The target was a histidine phosphatase family protein from a Chloroflexota bacterium, possibly one domain of it, and the binder was a nanobody.

Target sequence: MLKLYLIRHGETQWNAEGRIQGHSDIELNARGLEQARLLAARFRGEGAFDALYASPLRRAWRTATLVGEALNLPVISDARLIERSLGRLDGLTMPEIEEKFPDVHHAWHNGGPRPHIPDEEARETFIERTRSFLQDLRAQHHAGRVIAITHGGTINMLLMTGLNLDPERPLPFHIDNTSLNILHWGERGARLHLLNDTCHLHAPQPTFGTYSQYNAVQKINAAEVQ

Starting nanobody: QVQLVESGGGLVQPGGSLRLSCVASGFTSNMYMLNWFRQAPGKEREFVAGVLAGVDFKYYADSVKGRFTVSRDDAKNTVYLQMNSLKPEDTGVYYCKRREIGQPYALWGQGTQVTVSS

The predicted pose of the binder on its target:
């Protein structure tokens, strides 16, 4: 059985500001680095992993470097794991999108036909590259535990294609920074084992994962602009 | 100055072939996404084919799979679109669009006309 651990990168300043990032190469902010260190500590208590893949975008690569150090694994770059580009929306907040691209904003809020976004990565391209990654991953890893550190939109598409859901439908999964999202492949296909787990962000105790409440950090704000 | 220039368009009969070139100048990275689009008169631009150069991953719209092939010559900073078994519905202006991985903006070429007609 192959177990695929899909992980969203740590927080960036654009996550904190609610800006769409796409292909923009924004670094982790201070909170994002702390999230990545907590994630790495969570992995130190795990058994062996067979491989660690990451998006080459710095926010994902840096998160993966910390996990790789904790697991004593090299990070394998795979550009199929980059975030989807939303073209002219990259760098904008939702209020700025409402002002500059009101038709896109309207469709997102009212469920109309998917609007064309200038310079966006084609949906077909996004579907194909994520499907290709899964196909190659399964060919290389018949069984075991594999990690891929990537982005919110890309995790959504990997889950859609991995679970044989219609990839043309709106992407439905809420994915927080550094969350664990786990697929299991057995004889009968893929099953979602874990979704959006951030337990490493809530505990100060390093043994077993005993955790205390962080009143100031109990609320994990998912960037609404995944 | 960065530029993309398409060439290789023309008039061809159904079943014929053309090879389009997209020449990039002023770029130094080999980590990019380059897509071919086409636009028929009165229609929106549609995706045709592309390459994610970092892993040499190539992808195609369903309408062109098996007929079109993307290839690269990194020494010439050129991406090619080989178009075989051309049909009248392949007629349009073909554009290349390049985005460097890690940059938020894409650059478009000015287009090359492809006409498939008897």
């Amino acid at each position: 059985m192959l177990k695929l651990y899909l992980i969203r990168h740590g927080e960036t300043q654009w996550n904190a500001e609610g800006r769409i990032q796409g292909h923009s190469d924004i670094e982790l902010n201070a909170r994002g680095l702390e999230q990545a260190r907590l994630l790495a500590a969570r992995f130190r208590g795990e058994g062996a992993f067979d491989a660690l893949y990451a998006s080459p975008l710095r926010r994902a690569w840096r998160t993966a470097t910390l996990v790789g150090e904790a697991l004593n694994l090299p990070v394998i770059s795979d550009a199929r794991l980059i975030e989807r580009s939303l073209g002219r929306l990259d760098g904008l907040t939702m209020p700025e999108i409402e002002e500059k691209f009101p038709d896109v904003h309207h469709a997102w809020h009212n469920g109309g036909p998917r609007p064309h976004i200038p310079d966006e990565e084609a949906r077909e391209t996004f579907i194909e590259r994520t499907r290709s990654f899964l196909q190659d991953l399964r060919a290389q890893h018949h069984a075991g535990r594999v990690i891929a550190i990537t982005h919110g939109g890309t995790i959504n598409m990997l889950l859609m294609t991995g679970l044989n859901l219609d990839p043309e439908r709106p992407l439905p999964f809420h994915i927080d920074n550094t969350s664990l999202n786990i697929l299991h492949w057995g004889e009968r296909g893929a099953r979602l084992h874990l979704l959006n787990d951030t337990c490493h962000l809530h505990a100060p105790q390093p043994t077993f994962g005993t955790y205390s409440q962080y009143n100031a950090v109990q609320k994990i704000n998912a960037a609404e602009v995944q | 100055q960065v530029q993309l220039v398409e060439s290789g368009g023309g008039l061809v009969q159904p079943g014929g072939s053309l090879r389009l070139s997209c020449v990039a100048s002023g770029f130094t990275s080999n980590m990019y996404m380059l897509n071919w689009f086409r636009q028929a008169p009165g229609k929106e631009r549609e995706f045709v084919a592309g390459v994610l150069a970092g892993v040499d991953f190539k992808y195609y719209a369903d309408s062109v799979k098996g007929r079109f092939t993307v290839s690269r010559d990194d020494a010439k900073n050129t991406v090619y679109l080989q178009m075989n078994s051309l049909k009248p519905e392949d007629t349009g202006v073909y554009y290349c669009k390049r985005r460097e991985i890690g940059q938020p903006y894409a650059l478009w070429g000015q287009g090359t006309q492809v006409t498939v007609s008897s």

The site combined helical residues, including Ala79, Arg80, Thr125, Glu128 and Arg129, with loops carrying His23, Asp25, Ile82 and the acidic stretch Asp119 to Glu121. Numbering runs sequentially along each chain, without an antibody scheme. Every structure and binding effect described here was computed, and none was measured. Each mutant was compared with the baseline, the best design up to that point.

## L52K and I101V

Combining L52K in CDR2 with I101V in CDR3 sharply reduced predicted binding. Leu52 had rested against target Ala79 and Arg80, and Ile101 against Ile82, but the mutant could not be placed reliably. Charge near Arg80 or a shortened hydrophobic side chain could each have been responsible.

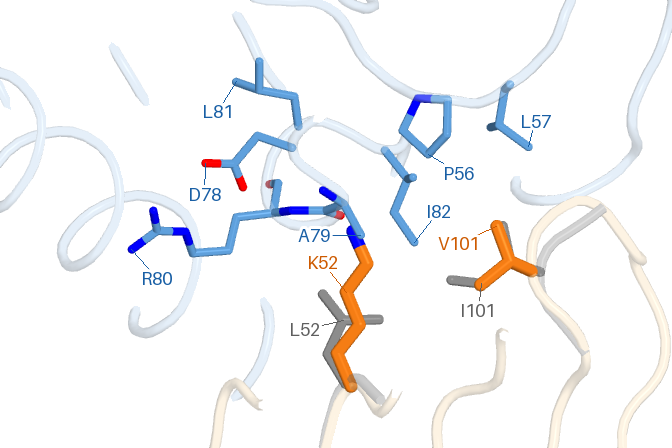
L52K and I101V overlaid on the baseline pose near target Ala79, Arg80 and Ile82, with old side chains gray, new ones orange and target residues blue. Each close-up shows one of several predicted models, with close polar atoms joined by dashes; only those that persist from model to model count as bonds in the text.

## M33D

With M33D in CDR1, the modelled interface deteriorated severely. Met33 had contacted target His23 and Glu121, whereas the mutant had no dependable binding position. A short carboxylate probably lost that packing and repelled Glu121.

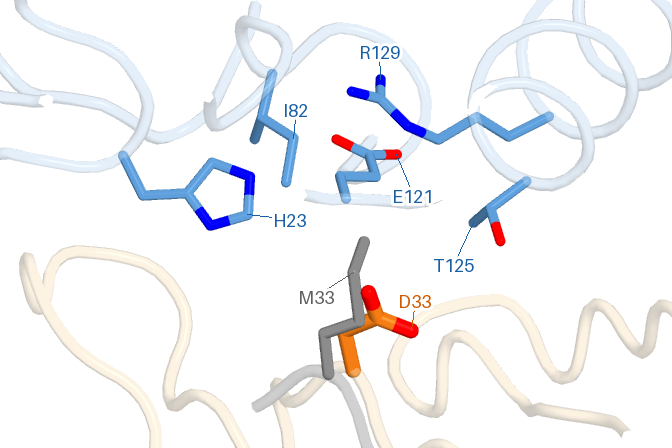
M33D beside target His23, Glu121 and Thr125.

## V55K

V55K in CDR2 left predicted binding essentially unchanged, and valine was retained. Both side chains lay against target Asp78 and Arg80. Lysine brought like charge near Arg80, perhaps offsetting any attraction to Asp78.

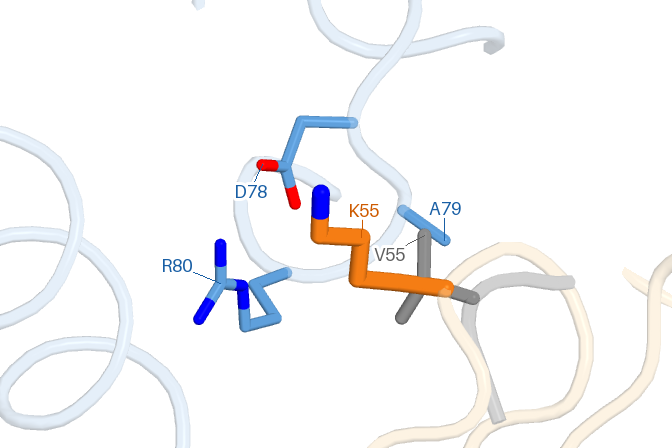
V55K with target Asp78, Ala79 and Arg80.

## R99M

The CDR3 mutation R99M improved predicted binding and entered the baseline. Arg99 had hydrogen-bonded to target His23, Ser85 and the Asp119 backbone. Methionine gave up those bonds, stayed against His23 and added contact with Glu121. Those bonds may not have repaid the cost of stripping water from arginine, a cost that methionine largely avoids.

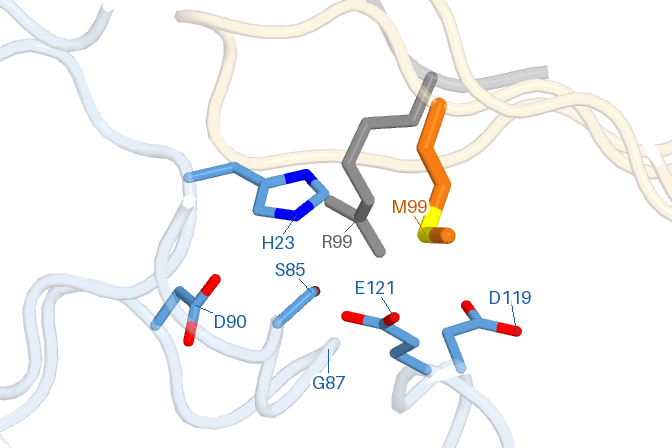
R99M among target His23, Ser85, Asp119 and Glu121.

## V55P and F57L

Together, V55P and F57L in CDR2 had a positive predicted effect, and both were carried forward. Val55 had been lying against target Asp78 and Ala79, while proline only grazed Ala79 and Arg80. Leucine kept phenylalanine's contacts with Arg80, Arg129 and Ser132 but released Glu128. Elsewhere, binder Phe47 replaced Met33 against target Thr125, and binder Met31 left Pro56. Proline may have stiffened the loop, or leucine fitted better, but this mutant could not separate the two.

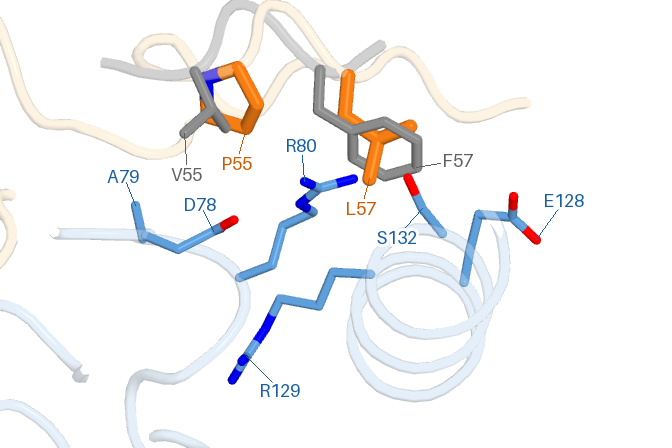
V55P and F57L near target Ala79, Arg80, Arg129 and Ser132.

## M99R and Y105R

Pairing M99R with Y105R in CDR3 made the modelled interface deteriorate markedly. The restored Arg99 bonded to the target's Asp119 backbone but lacked methionine's Glu121 contact. Tyr105 had only brushed target Gly87 and Asp90, whereas Arg105 formed a salt bridge with Asp119 and approached the like-charged Arg88. Binder Phe47 lost target Ala122 and Thr125, and Gly102 lost its backbone bond to His23. The salt bridge evidently could not compensate, though neither mutation could be blamed alone.

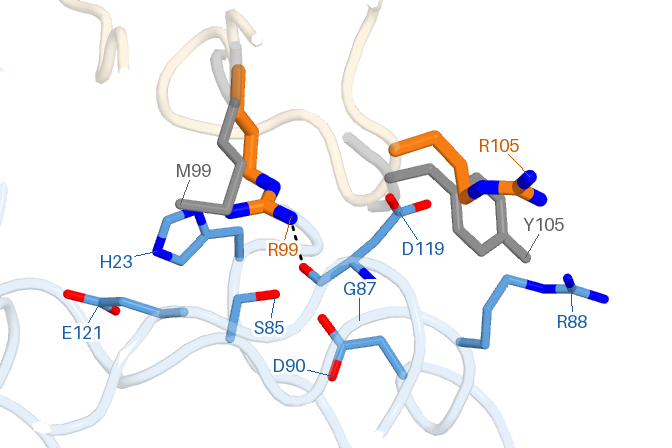
M99R and Y105R around target His23, Arg88, Asp119 and Glu121.

## Q103R

The predicted effect of Q103R in CDR3 was neutral, so glutamine stayed. Both residues made the same backbone-to-backbone hydrogen bond with target His23, which probably explained why the side chain mattered little.

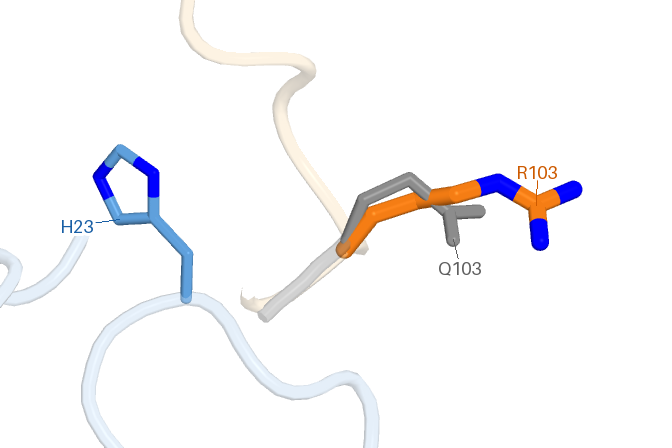
Q103R next to target His23.

## L52V and G102D

Predicted binding was greatly reduced by L52V with G102D. Leu52 had covered target Ala79 and Arg80, and Gly102 had bonded to the His23 backbone, but no convincing arrangement emerged for the mutant. Valine's shorter reach and the loss of a flexible glycine were both plausible causes.

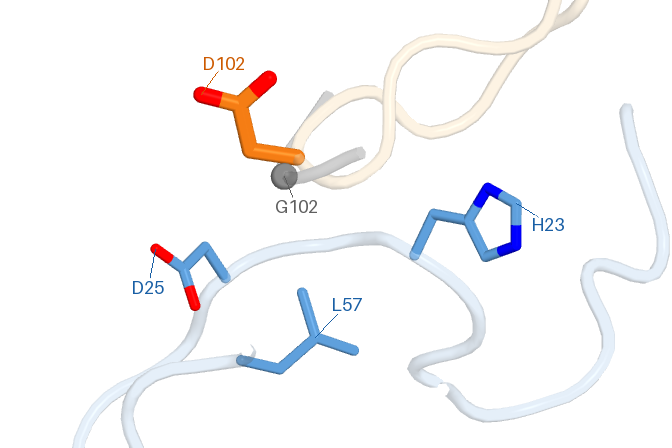
G102D from the double mutant, with target His23, Asp25 and Leu57.

## L52R

L52R alone had a strongly negative predicted effect. Leucine's contacts with target Ala79 and Arg80 gave way to an uncertain binding position. A long, positive side chain probably suited neither alanine's methyl group nor the neighbouring arginine. All three mutants replacing Leu52 had fared badly, although only this one isolated the position.

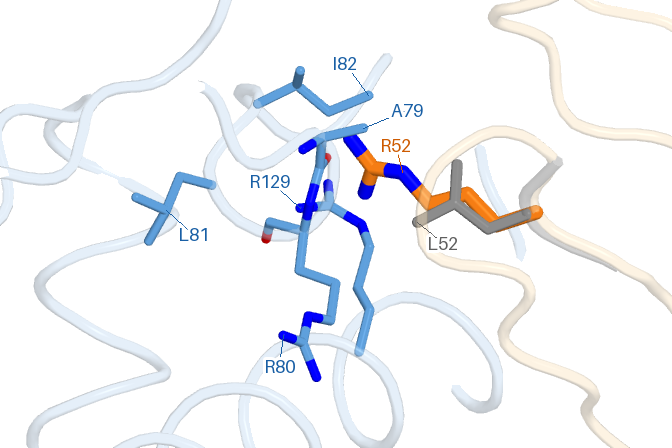
L52R superimposed on the baseline pose near target Ala79, Arg80 and Ile82.

## G102D

On its own, G102D caused a large deterioration of the modelled interface. The backbone bond to target His23 disappeared, the new carboxylate pressed against the like-charged Asp25, and binder Phe47 lost Thr125. Repulsion and a less adaptable backbone were likely reasons. This mutation could therefore have accounted for the earlier double mutant's decline without L52V.

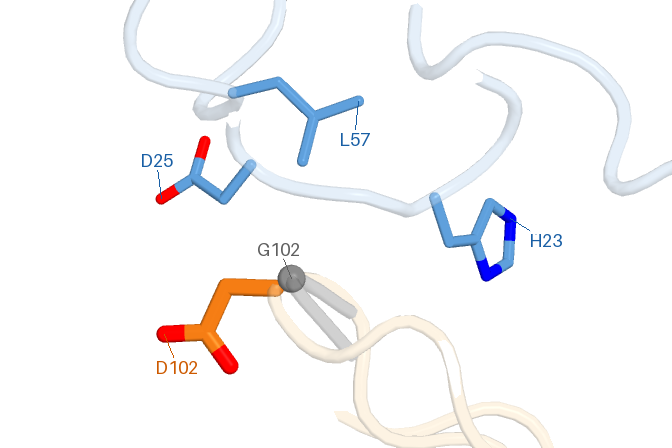
The single mutation G102D facing target His23 and Asp25.

## K97N

K97N in CDR3 reduced predicted binding. Lys97 had lain against target Asp119 and hydrogen-bonded to the backbones of Asp119 and Glu120, whereas asparagine made no persistent contact. Binder Met31 and Met33 regained target Pro56 and Thr125, while Phe47 lost Thr125. The acidic loop seemed to favor lysine's reach and positive charge.

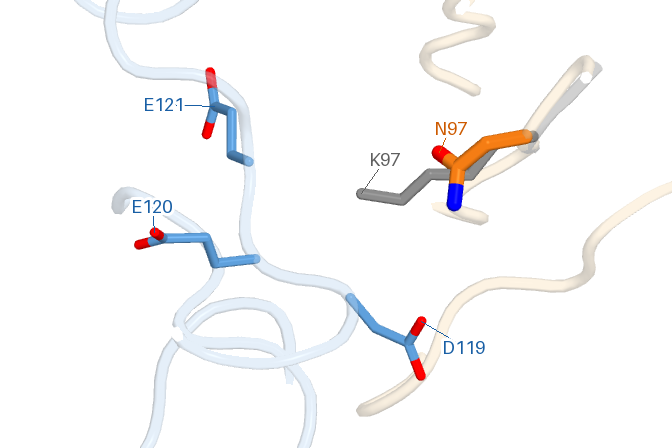
K97N opposite target Asp119, Glu120 and Glu121.

## I101V and A106L

The predicted effect of I101V plus A106L in CDR3 was heavily negative. Ile101 had met target Ile82 and Ala106 had skimmed Asp119, but the mutant's placement was unreliable. Valine may have fallen short, or leucine crowded the acidic loop. Both mutants containing I101V had done poorly, yet neither tested it alone.

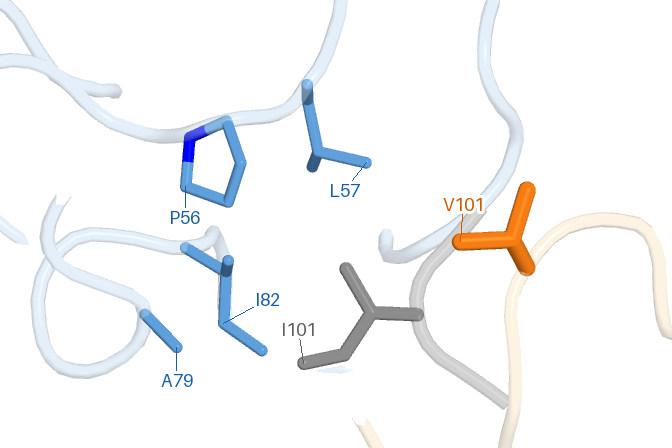
I101V laid onto the baseline pose near target Leu57 and Ile82.

## Y59R

After Y59R in CDR2, the modelled interface deteriorated drastically. Tyrosine had spanned target Thr125, Glu128 and Arg129, while the arginine mutant lacked a trustworthy binding position. Any attraction to Glu128 was presumably outweighed by losing the ring and adding positive charge near Arg129.

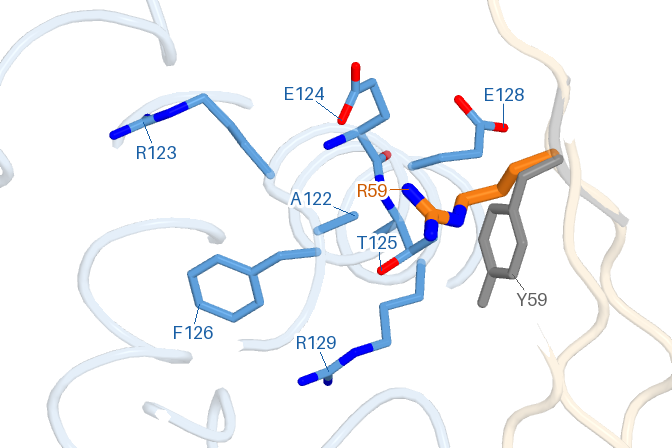
Y59R overlaid on the baseline pose beside target Thr125, Glu128 and Arg129.

## Y59F

With Y59F, the modelled interface improved, giving a new baseline. Phenylalanine kept the contacts with target Thr125, Glu128 and Arg129, and binder Met33 returned to Thr125. The ring appeared to be the useful part, and removing its hydroxyl may have avoided burying an unpartnered polar group.

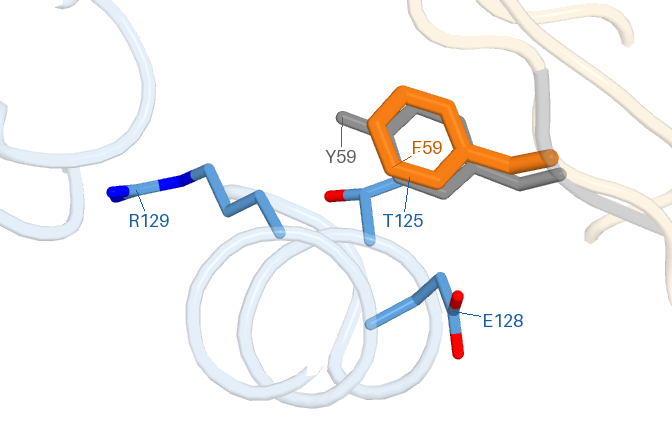
Y59F against target Thr125, Glu128 and Arg129.

## L57F

The reversion L57F reduced predicted binding substantially. Phenylalanine retained target Arg129 and Ser132 but exchanged Arg80 for Glu128, and binder Phe47 lost Thr125. Phe57 had reached Arg80 in the starting design, so the ring may have fitted poorly alongside Pro55 and Phe59. This supported leucine here without establishing what proline contributed.

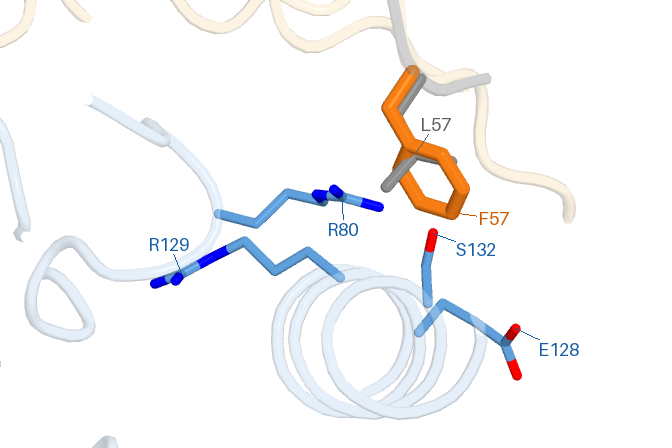
L57F among target Arg80, Glu128, Arg129 and Ser132.

## M31F and N35G

M31F with N35G in CDR1 had a pronounced negative predicted effect. Met31 had contacted target Pro56, and Asn35 had lightly touched Ala122 and Thr125, but the mutant could not be positioned with certainty. A rigid ring might have clashed, or glycine weakened the nanobody's fold; the contacts did not settle it.

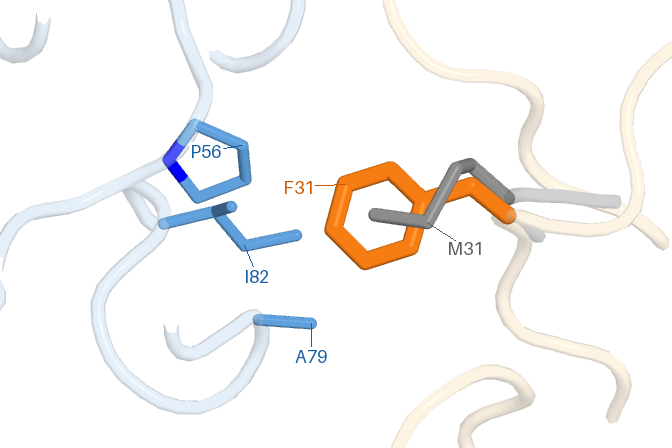
M31F near target Pro56, Ala79 and Ile82.

## What the predictions favor

The best design carried V55P, F57L, Y59F and R99M. Its interface was modelled with confidence, and its predicted binding was greatly improved over the start.

Final nanobody: QVQLVESGGGLVQPGGSLRLSCVASGFTSNMYMLNWFRQAPGKEREFVAGVLAGPDLKFYADSVKGRFTVSRDDAKNTVYLQMNSLKPEDTGVYYCKRMEIGQPYALWGQGTQVTVSS

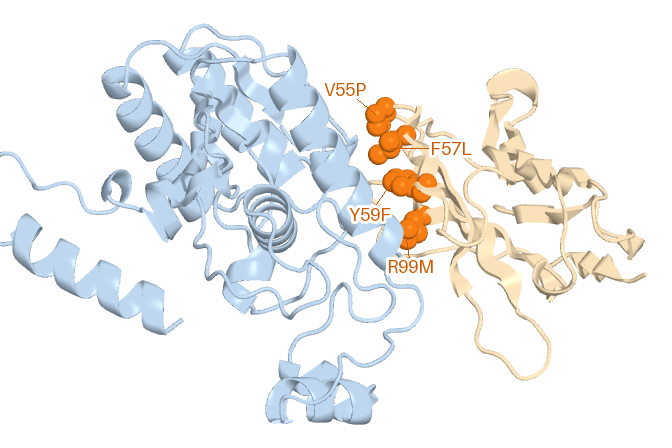
The final complex, with the target pale blue, the binder pale orange and side chains differing from the start as orange spheres.

Despite the site's many charges, the predictions favored mostly nonpolar binder side chains. Along the target's helices, these were Leu52 at Ala79 and Arg80, Leu57 at Arg80, Arg129 and Ser132, and the Phe59 ring across Thr125, Glu128 and Arg129, with framework Phe47 also meeting Thr125. Flexible, uncharged Met33 and Met99 suited the area around target Glu121. Binder Ile101, against target Leu57 and Ile82, and Met31, against Pro56, were retained on less direct evidence.

The favored polar contacts were binder Lys97 reaching the target's Asp119 and Glu120 backbones, and the backbones of Gly102 and Gln103 bonding to target His23. Framework Trp108 added a bond to Asp119 but was never varied.

Binder positions 55 and 103 tolerated a positive charge. The predictions argued against aspartate at 33 or 102, arginine at 52, 59 or 99, a shorter neutral side chain at 97, and phenylalanine at 57 in the final CDR2 setting.